# Minibinder design against the molybdopterin synthase catalytic subunit

Target, from Aphidomorpha: MIDLKIENSELDVCSAIKAVNTPQCGAISIFIGITRENFNGNKIKTLFYEAYESMALNEMESITILVRQKWPEVVNIAIHHRIGEVKVGEPGVVIAASSPHRKHAQEAVSFILDRLKTTVPIFKKELFEDGSGEWKANVECSWKNNNKLNC

Starting minibinder: MSKEEFLRKSEEALLAIYRGEPFVKFSTDYVNVFAFPLEREGKRYAVLLIKGKDGEYELPLEILITDDLEEFKKGVDIILKILRENFDKIEPQ

Computed backbone of the complex, before any changes:
């Protein structure tokens, strides 16, 4: 069973666990990506996730095909990603996998997370309280926060 | 990929989205690059999204889509300047 979701509402972690649970498996591995409080100290920020949803689902499906090839014993997979506003402390992503043995489920979840971050057109942005200059704010926030580009 | 090739592909991708292409993707050894439209509150944007293959960063760049192609091209020029100034971090030599 493959359960892929992009949702504009709060993710249900228990729903992901239920989706992958099966009598054939002795282990479920789960990753929950949680929105952290900002330690830069200036403002409470709102995170927004945006996605090109049809292609994001397509790329998520491609990831699950790779998982099945690399870990044939993995039985069920759930990938639930939130879009829109995500408050501090709320899940932004839930990844679950079930297998007979824990190592395969753990490795699969790690692989899914790494691929999700690099190959899926879902992204986050920080919005300032004044909301001014959305184009400019998006560009400046990404550069300053990553420390990988000269700005 | 060379700097000039990366800039050309990025420009072509943004212009393709302006013209109505639904999605453009290309990759280098170091990044995946996506171009696609997004709608927010009745406005349309062309997004160029660069994701590092190490999973450590992403850079979303956006231009408002209107019926004024010359305004869009000014936005493209700004994006290309940004990419040119930061190419060595995107594509380490």

The site centres on the target's Lys117 to Lys124 segment, flanked by Glu50, Tyr52, Met55 and Glu59. The binder meets it with four strands and a loop. Every structure and binding outcome here comes from computation, not measurement.

## 1. R40K, L61M, K89W

This mutant is predicted to bind about as well as the starting design, which remains the working design. Binder Lys40 preserves the salt bridge to target Glu50 but sits near the target's similarly charged Lys125. Binder Met61 only grazes target Val139, where leucine packed, and position 89 makes no lasting contact either way.

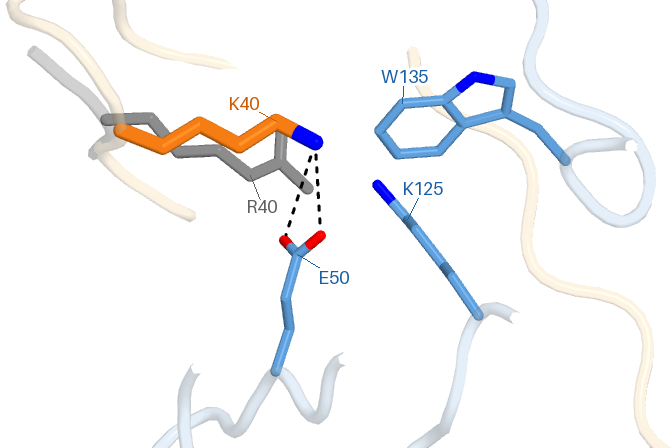
R40K near target Glu50, Lys125 and Trp135, with the old side chain gray, the new one orange and target residues blue. Each close-up shows one of several predicted models, with close polar atoms joined by dashes; the text follows the consensus of the predictions, so the two can differ.

## 2. P60T

After P60T, the binder shows a large predicted loss in affinity. Binder Pro60 rests on target Phe123, while the mutant has no reliable pose. Proline's ring may supply both a nonpolar surface and a backbone constraint that threonine lacks.

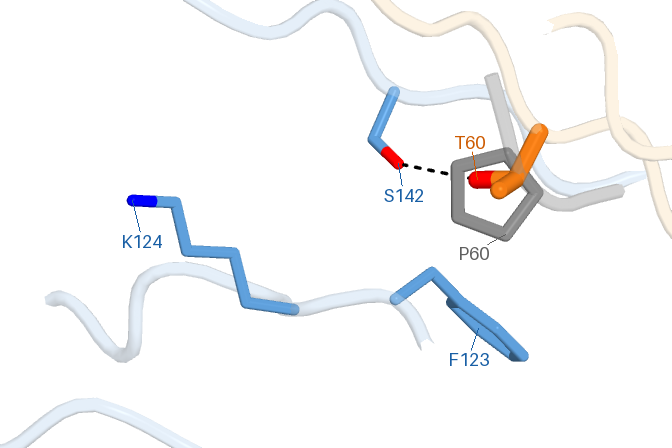
P60T near target Phe123, Lys124 and Ser142.

## 3. R40Y, Y57R, E58Q

These mutations probably leave predicted affinity unchanged, and are not kept. Binder Tyr40 gives up the salt bridge to target Glu50, and position 57 stays out of steady contact. Binder Gln58, like glutamate, packs on target Phe123 and hydrogen-bonds to the Lys124 backbone, so that role apparently needs no charge. The pose shifts, and a new salt bridge from binder Glu56 to target Lys117 may offset losses.

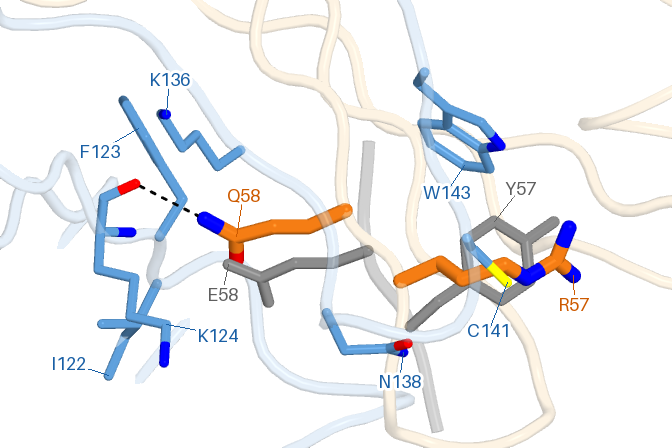
E58Q and Y57R near target Phe123, Lys124 and Trp143.

## 4. L49V, E56A, L59K

The modelled interaction loses strength against the working design. Of the three original binder residues, only Leu49 holds a steady contact, against target Pro121 and Phe123. Valine may be too short there, but the mutant's uncertain pose and other mutations leave the cause open.

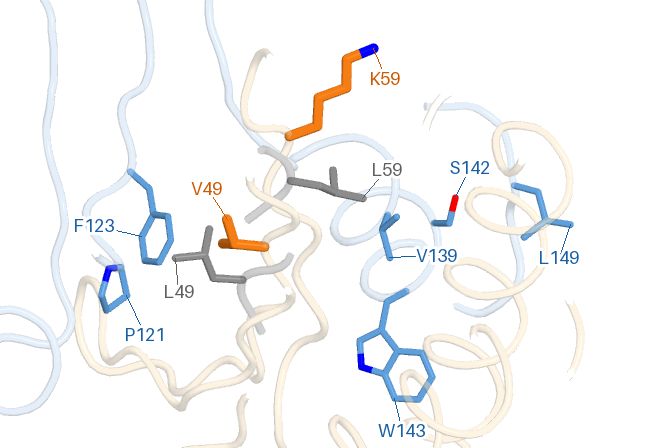
L49V and L59K near target Pro121, Phe123 and Trp143.

## 5. N32S, E58L, L61D

With these mutations, the binder is expected to bind less strongly. Binder Asn32 and Glu58 hydrogen-bond to the backbone of target Thr118 and Lys124 respectively, and binder Leu61 packs on target Val139. Serine has less reach, leucine's side chain cannot hydrogen-bond, and aspartate suits nonpolar packing poorly. No dependable pose shows which matters.

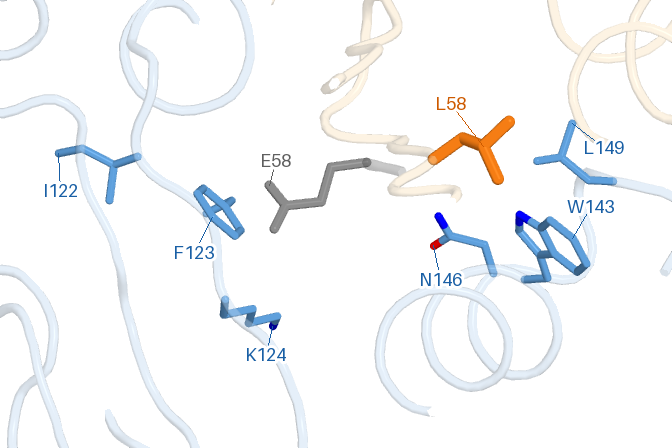
E58L near target Ile122, Phe123 and Lys124.

## 6. R40Q, K51P, P60R

This combination leaves a much weaker predicted binder, with no trustworthy pose. It removes the charge facing target Glu50, the proline on target Phe123, and binder Lys51, which hydrogen-bonds to the backbone of target Lys117, Val120 and Ile122. Proline cannot donate those bonds, but replacing binder Pro60 could alone explain the loss.

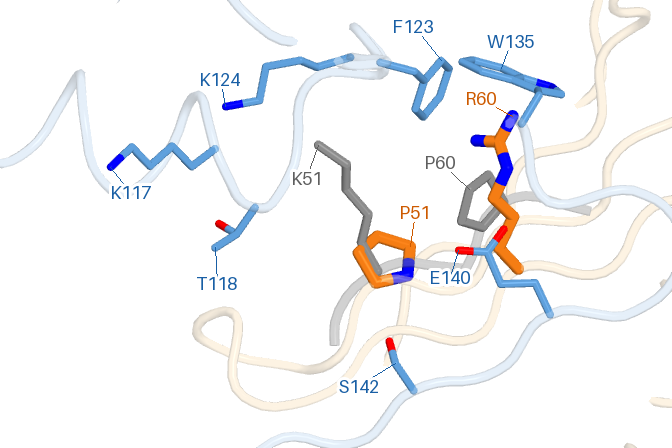
P60R and K51P near target Lys117, Thr118 and Phe123.

## 7. I82F

The I82F mutant is predicted to bind about the same, and is not kept. Binder Ile82, in the second helix, only brushes target Val139, whereas phenylalanine reaches target Trp143. That aromatic contact seems insufficient by itself.

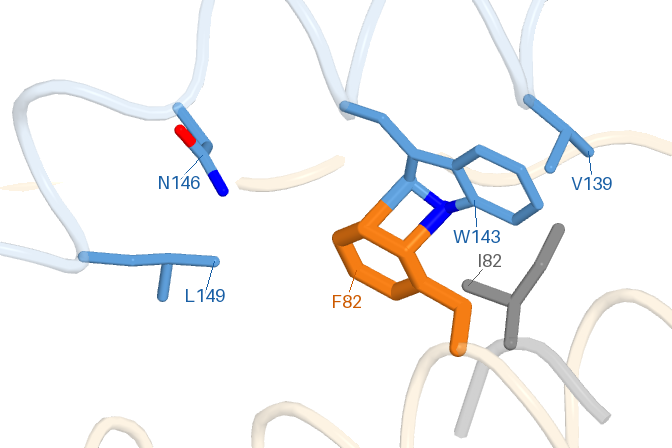
I82F near target Val139, Trp143 and Leu149.

## 8. E62Y, I78E, I79M

These mutations bring a predicted gain in affinity and give the new working design. Binder Glu62 sat near the like charge of target Glu50. Tyrosine instead hydrogen-bonds to it, packs on target Phe123, Trp135 and Glu140, and pairs backbones with Glu140. Binder Glu78 now packs on target Val139, which binder Met79 just reaches. The pose shifts, and credit cannot be divided among the three.

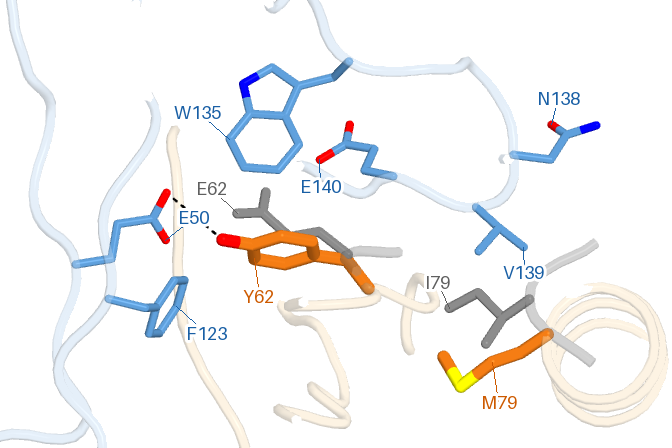
E62Y and I79M near target Glu50, Phe123, Trp135 and Val139.

## 9. F34W, Y57V, E58V

The prediction here is a large affinity loss, without a reliable pose. In the working design, binder Phe34 lies on target Thr119 and Pro121, binder Tyr57 on target Trp143, and binder Glu58 against target Phe123 and Lys124. Tryptophan may crowd the first patch, while the valines may fall short of the others.

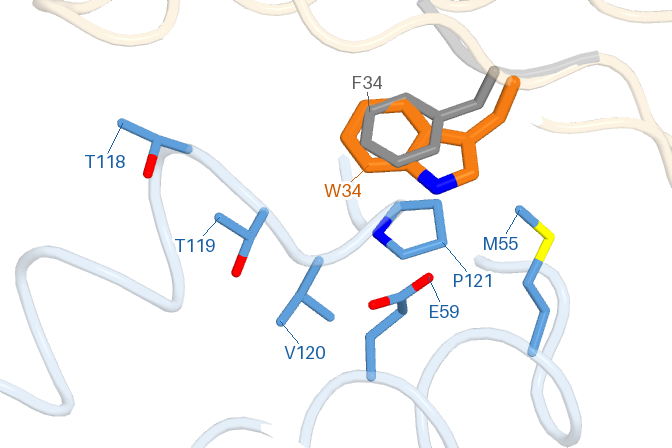
F34W near target Met55, Thr119 and Pro121.

## 10. F23G

The modelled interaction gains strength, and F23G joins the working design. Binder Phe23 packed on target Tyr52, Met55 and Pro121. Glycine abandons that packing, but its backbone takes over the hydrogen bond to Tyr52 from binder Pro22. Removing the ring may let the binder settle differently: its Phe34 reaches target Met55, although its Tyr62 lets go of target Glu50 and loosens from Phe123.

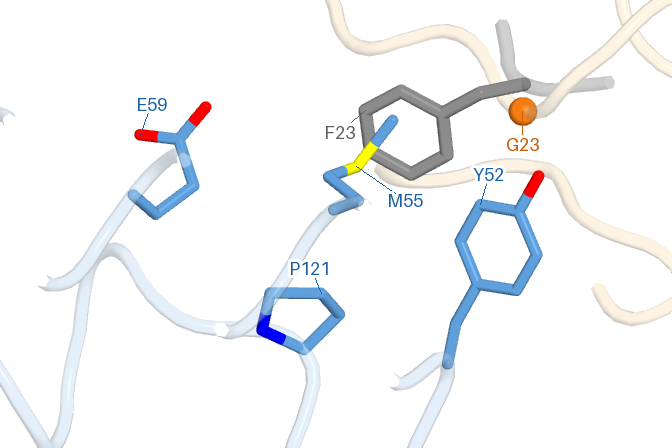
F23G near target Tyr52, Met55 and Pro121.

## 11. F36Y

With F36Y, the binder is expected to bind less strongly. Binder Phe36 touches target Tyr52 and Phe123, but tyrosine keeps only Tyr52. The pose shifts, breaking binder Gly23's hydrogen bond while restoring binder Tyr62's bond to target Glu50. The added hydroxyl probably fits this aromatic patch poorly.

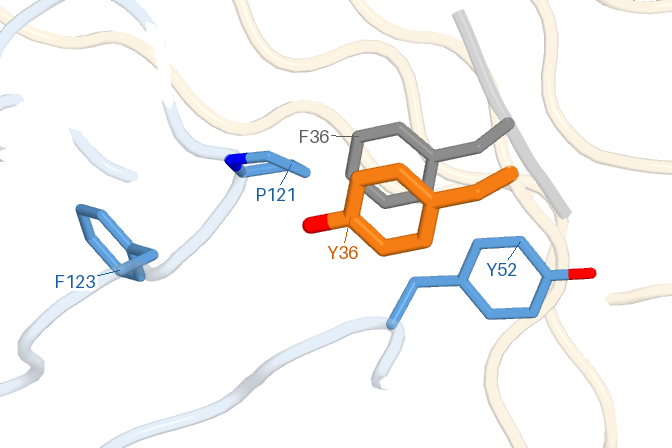
F36Y near target Tyr52, Pro121 and Phe123.

## 12. K25E

K25E leaves a weaker predicted binder. Binder Lys25 forms a salt bridge with target Glu59, and glutamate puts two negative charges together instead. Trading attraction for repulsion is the likely cause.

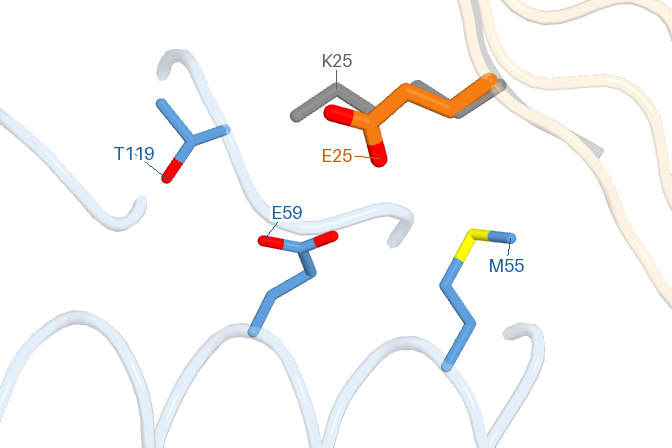
K25E near target Met55, Glu59 and Thr119.

## 13. R40Y, K51M, P60I

This mutant is predicted to bind far worse. Binder Tyr40 trades the salt bridge to target Glu50 for packing on target Lys125. Binder Met51 touches target Thr118 and Val120 but loses lysine's backbone hydrogen bonds. Binder Ile60 retains target Phe123 and pairs backbones with Glu140, yet binder Leu49 and Glu58 slip off Phe123. R40Y was tolerated in mutant 3, so the other two mutations are likelier causes.

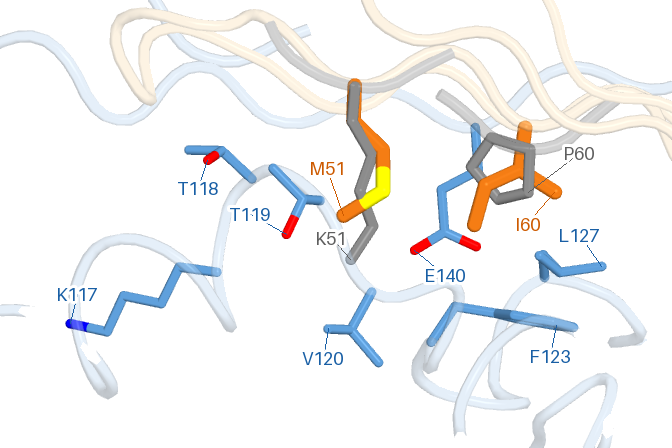
K51M and P60I near target Thr118, Val120, Phe123 and Glu140.

## 14. P60H

After P60H, predicted affinity falls sharply. Binder His60 keeps target Phe123, adds Trp135 and hydrogen-bonds to Ser142. However, the pose shifts and binder Glu58 loses its bond to the target's Lys124 backbone. Proline's shape may position this strand in a way that extra contacts cannot replace.

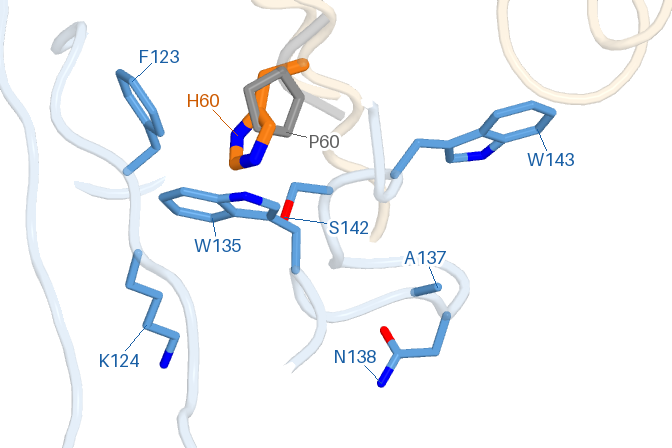
P60H near target Phe123, Lys124, Trp135 and Ser142.

## 15. L38K, L49V, L64D

The prediction for this trio is a large affinity loss. Binder Lys38 improves on leucine's faint contact, packing on target Glu50 and bonding to the Ala51 backbone. Binder Val49 keeps target Phe123 but loses Pro121, and binder Pro37 leaves target Tyr52. Position 64 has no steady contact either way. Reduced nonpolar packing fits both L49V mutants, though neither isolates it.

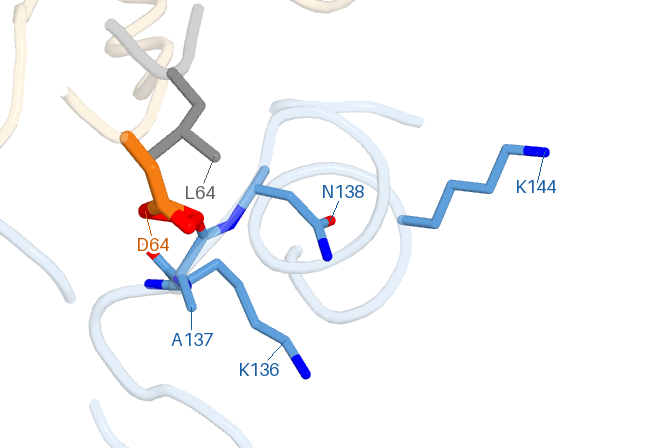
L64D near target Lys136, Asn138 and Lys144.

## 16. P22L, P37L, L64Y

The modelled interaction weakens against the working design. Binder Leu22 gains a backbone hydrogen bond to target Tyr52, but binder Leu37 loses proline's packing on that ring. Binder Tyr64 only skims target Asn138. Other contacts appear, including binder Asn86 on target Leu149, so contacts alone do not explain the loss.

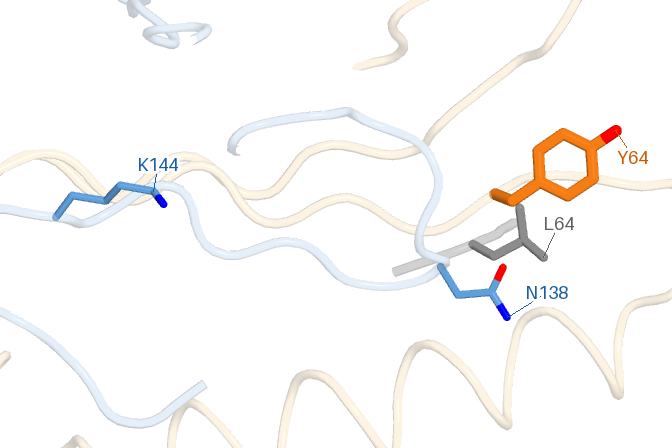
L64Y near target Asn138 and Lys144.

## 17. Y62E, G75E, I82F

With these mutations, the binder is expected to bind more strongly, and all are kept. Binder Tyr62 had only faint contacts left, and glutamate returns beside target Glu50 despite the like charge. Binder Glu75 makes a new salt bridge to target Lys144. Binder Phe82 packs on target Trp143 and Leu149, and in the shifted pose binder Met79 also reaches Trp143. The helix contacts plausibly drive the gain, though I82F alone was neutral in mutant 7.

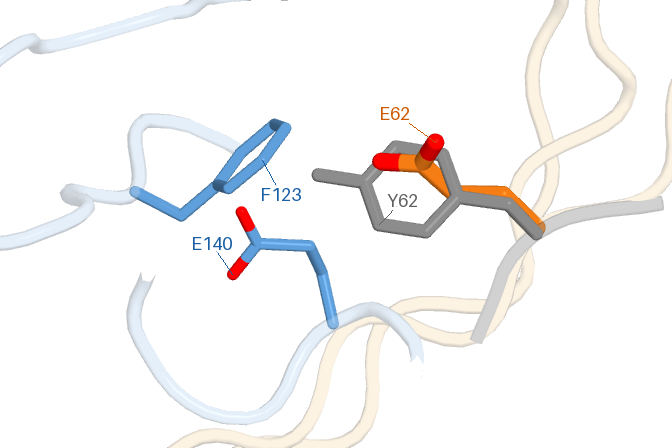
Y62E near target Phe123 and Glu140.

## The final design

Mutant 17 is the best overall, with a confidently modelled interface and far stronger predicted binding than the start. It carries F23G, G75E, I78E, I79M and I82F.

Final sequence: MSKEEFLRKSEEALLAIYRGEPGVKFSTDYVNVFAFPLEREGKRYAVLLIKGKDGEYELPLEILITDDLEEFKKEVDEMLKFLRENFDKIEPQ

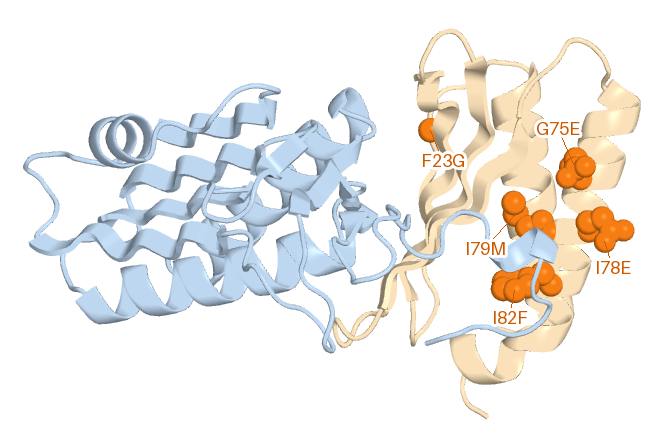
The final complex, with the target pale blue, the binder pale orange and side chains that differ from the start as orange spheres.

## What this target wants

The predictions favor nonpolar cover over target Tyr52, Pro121 and Phe123, supplied by binder Phe34, Phe36, Pro37, Leu49 and Pro60. Single mutations support proline at binder position 60, phenylalanine over tyrosine at 36, glycine over phenylalanine at 23, and a positive charge at 25 facing target Glu59.

Binder Asn32, Lys51 and Glu58 hydrogen-bond to the target's backbone and look worth keeping, though none is tested alone and glutamine also serves at 58. Binder position 40 is more tolerant. On the binder's second helix, the predictions favor a combination of Glu75 facing target Lys144 with Glu78, Met79 and Phe82 around target Trp143.

They disfavor replacing binder Pro60, placing an acid at 25 or adding a hydroxyl at 36. Less certainly, they argue against shortening binder Leu49 or removing the hydrogen-bonding group of binder Lys51.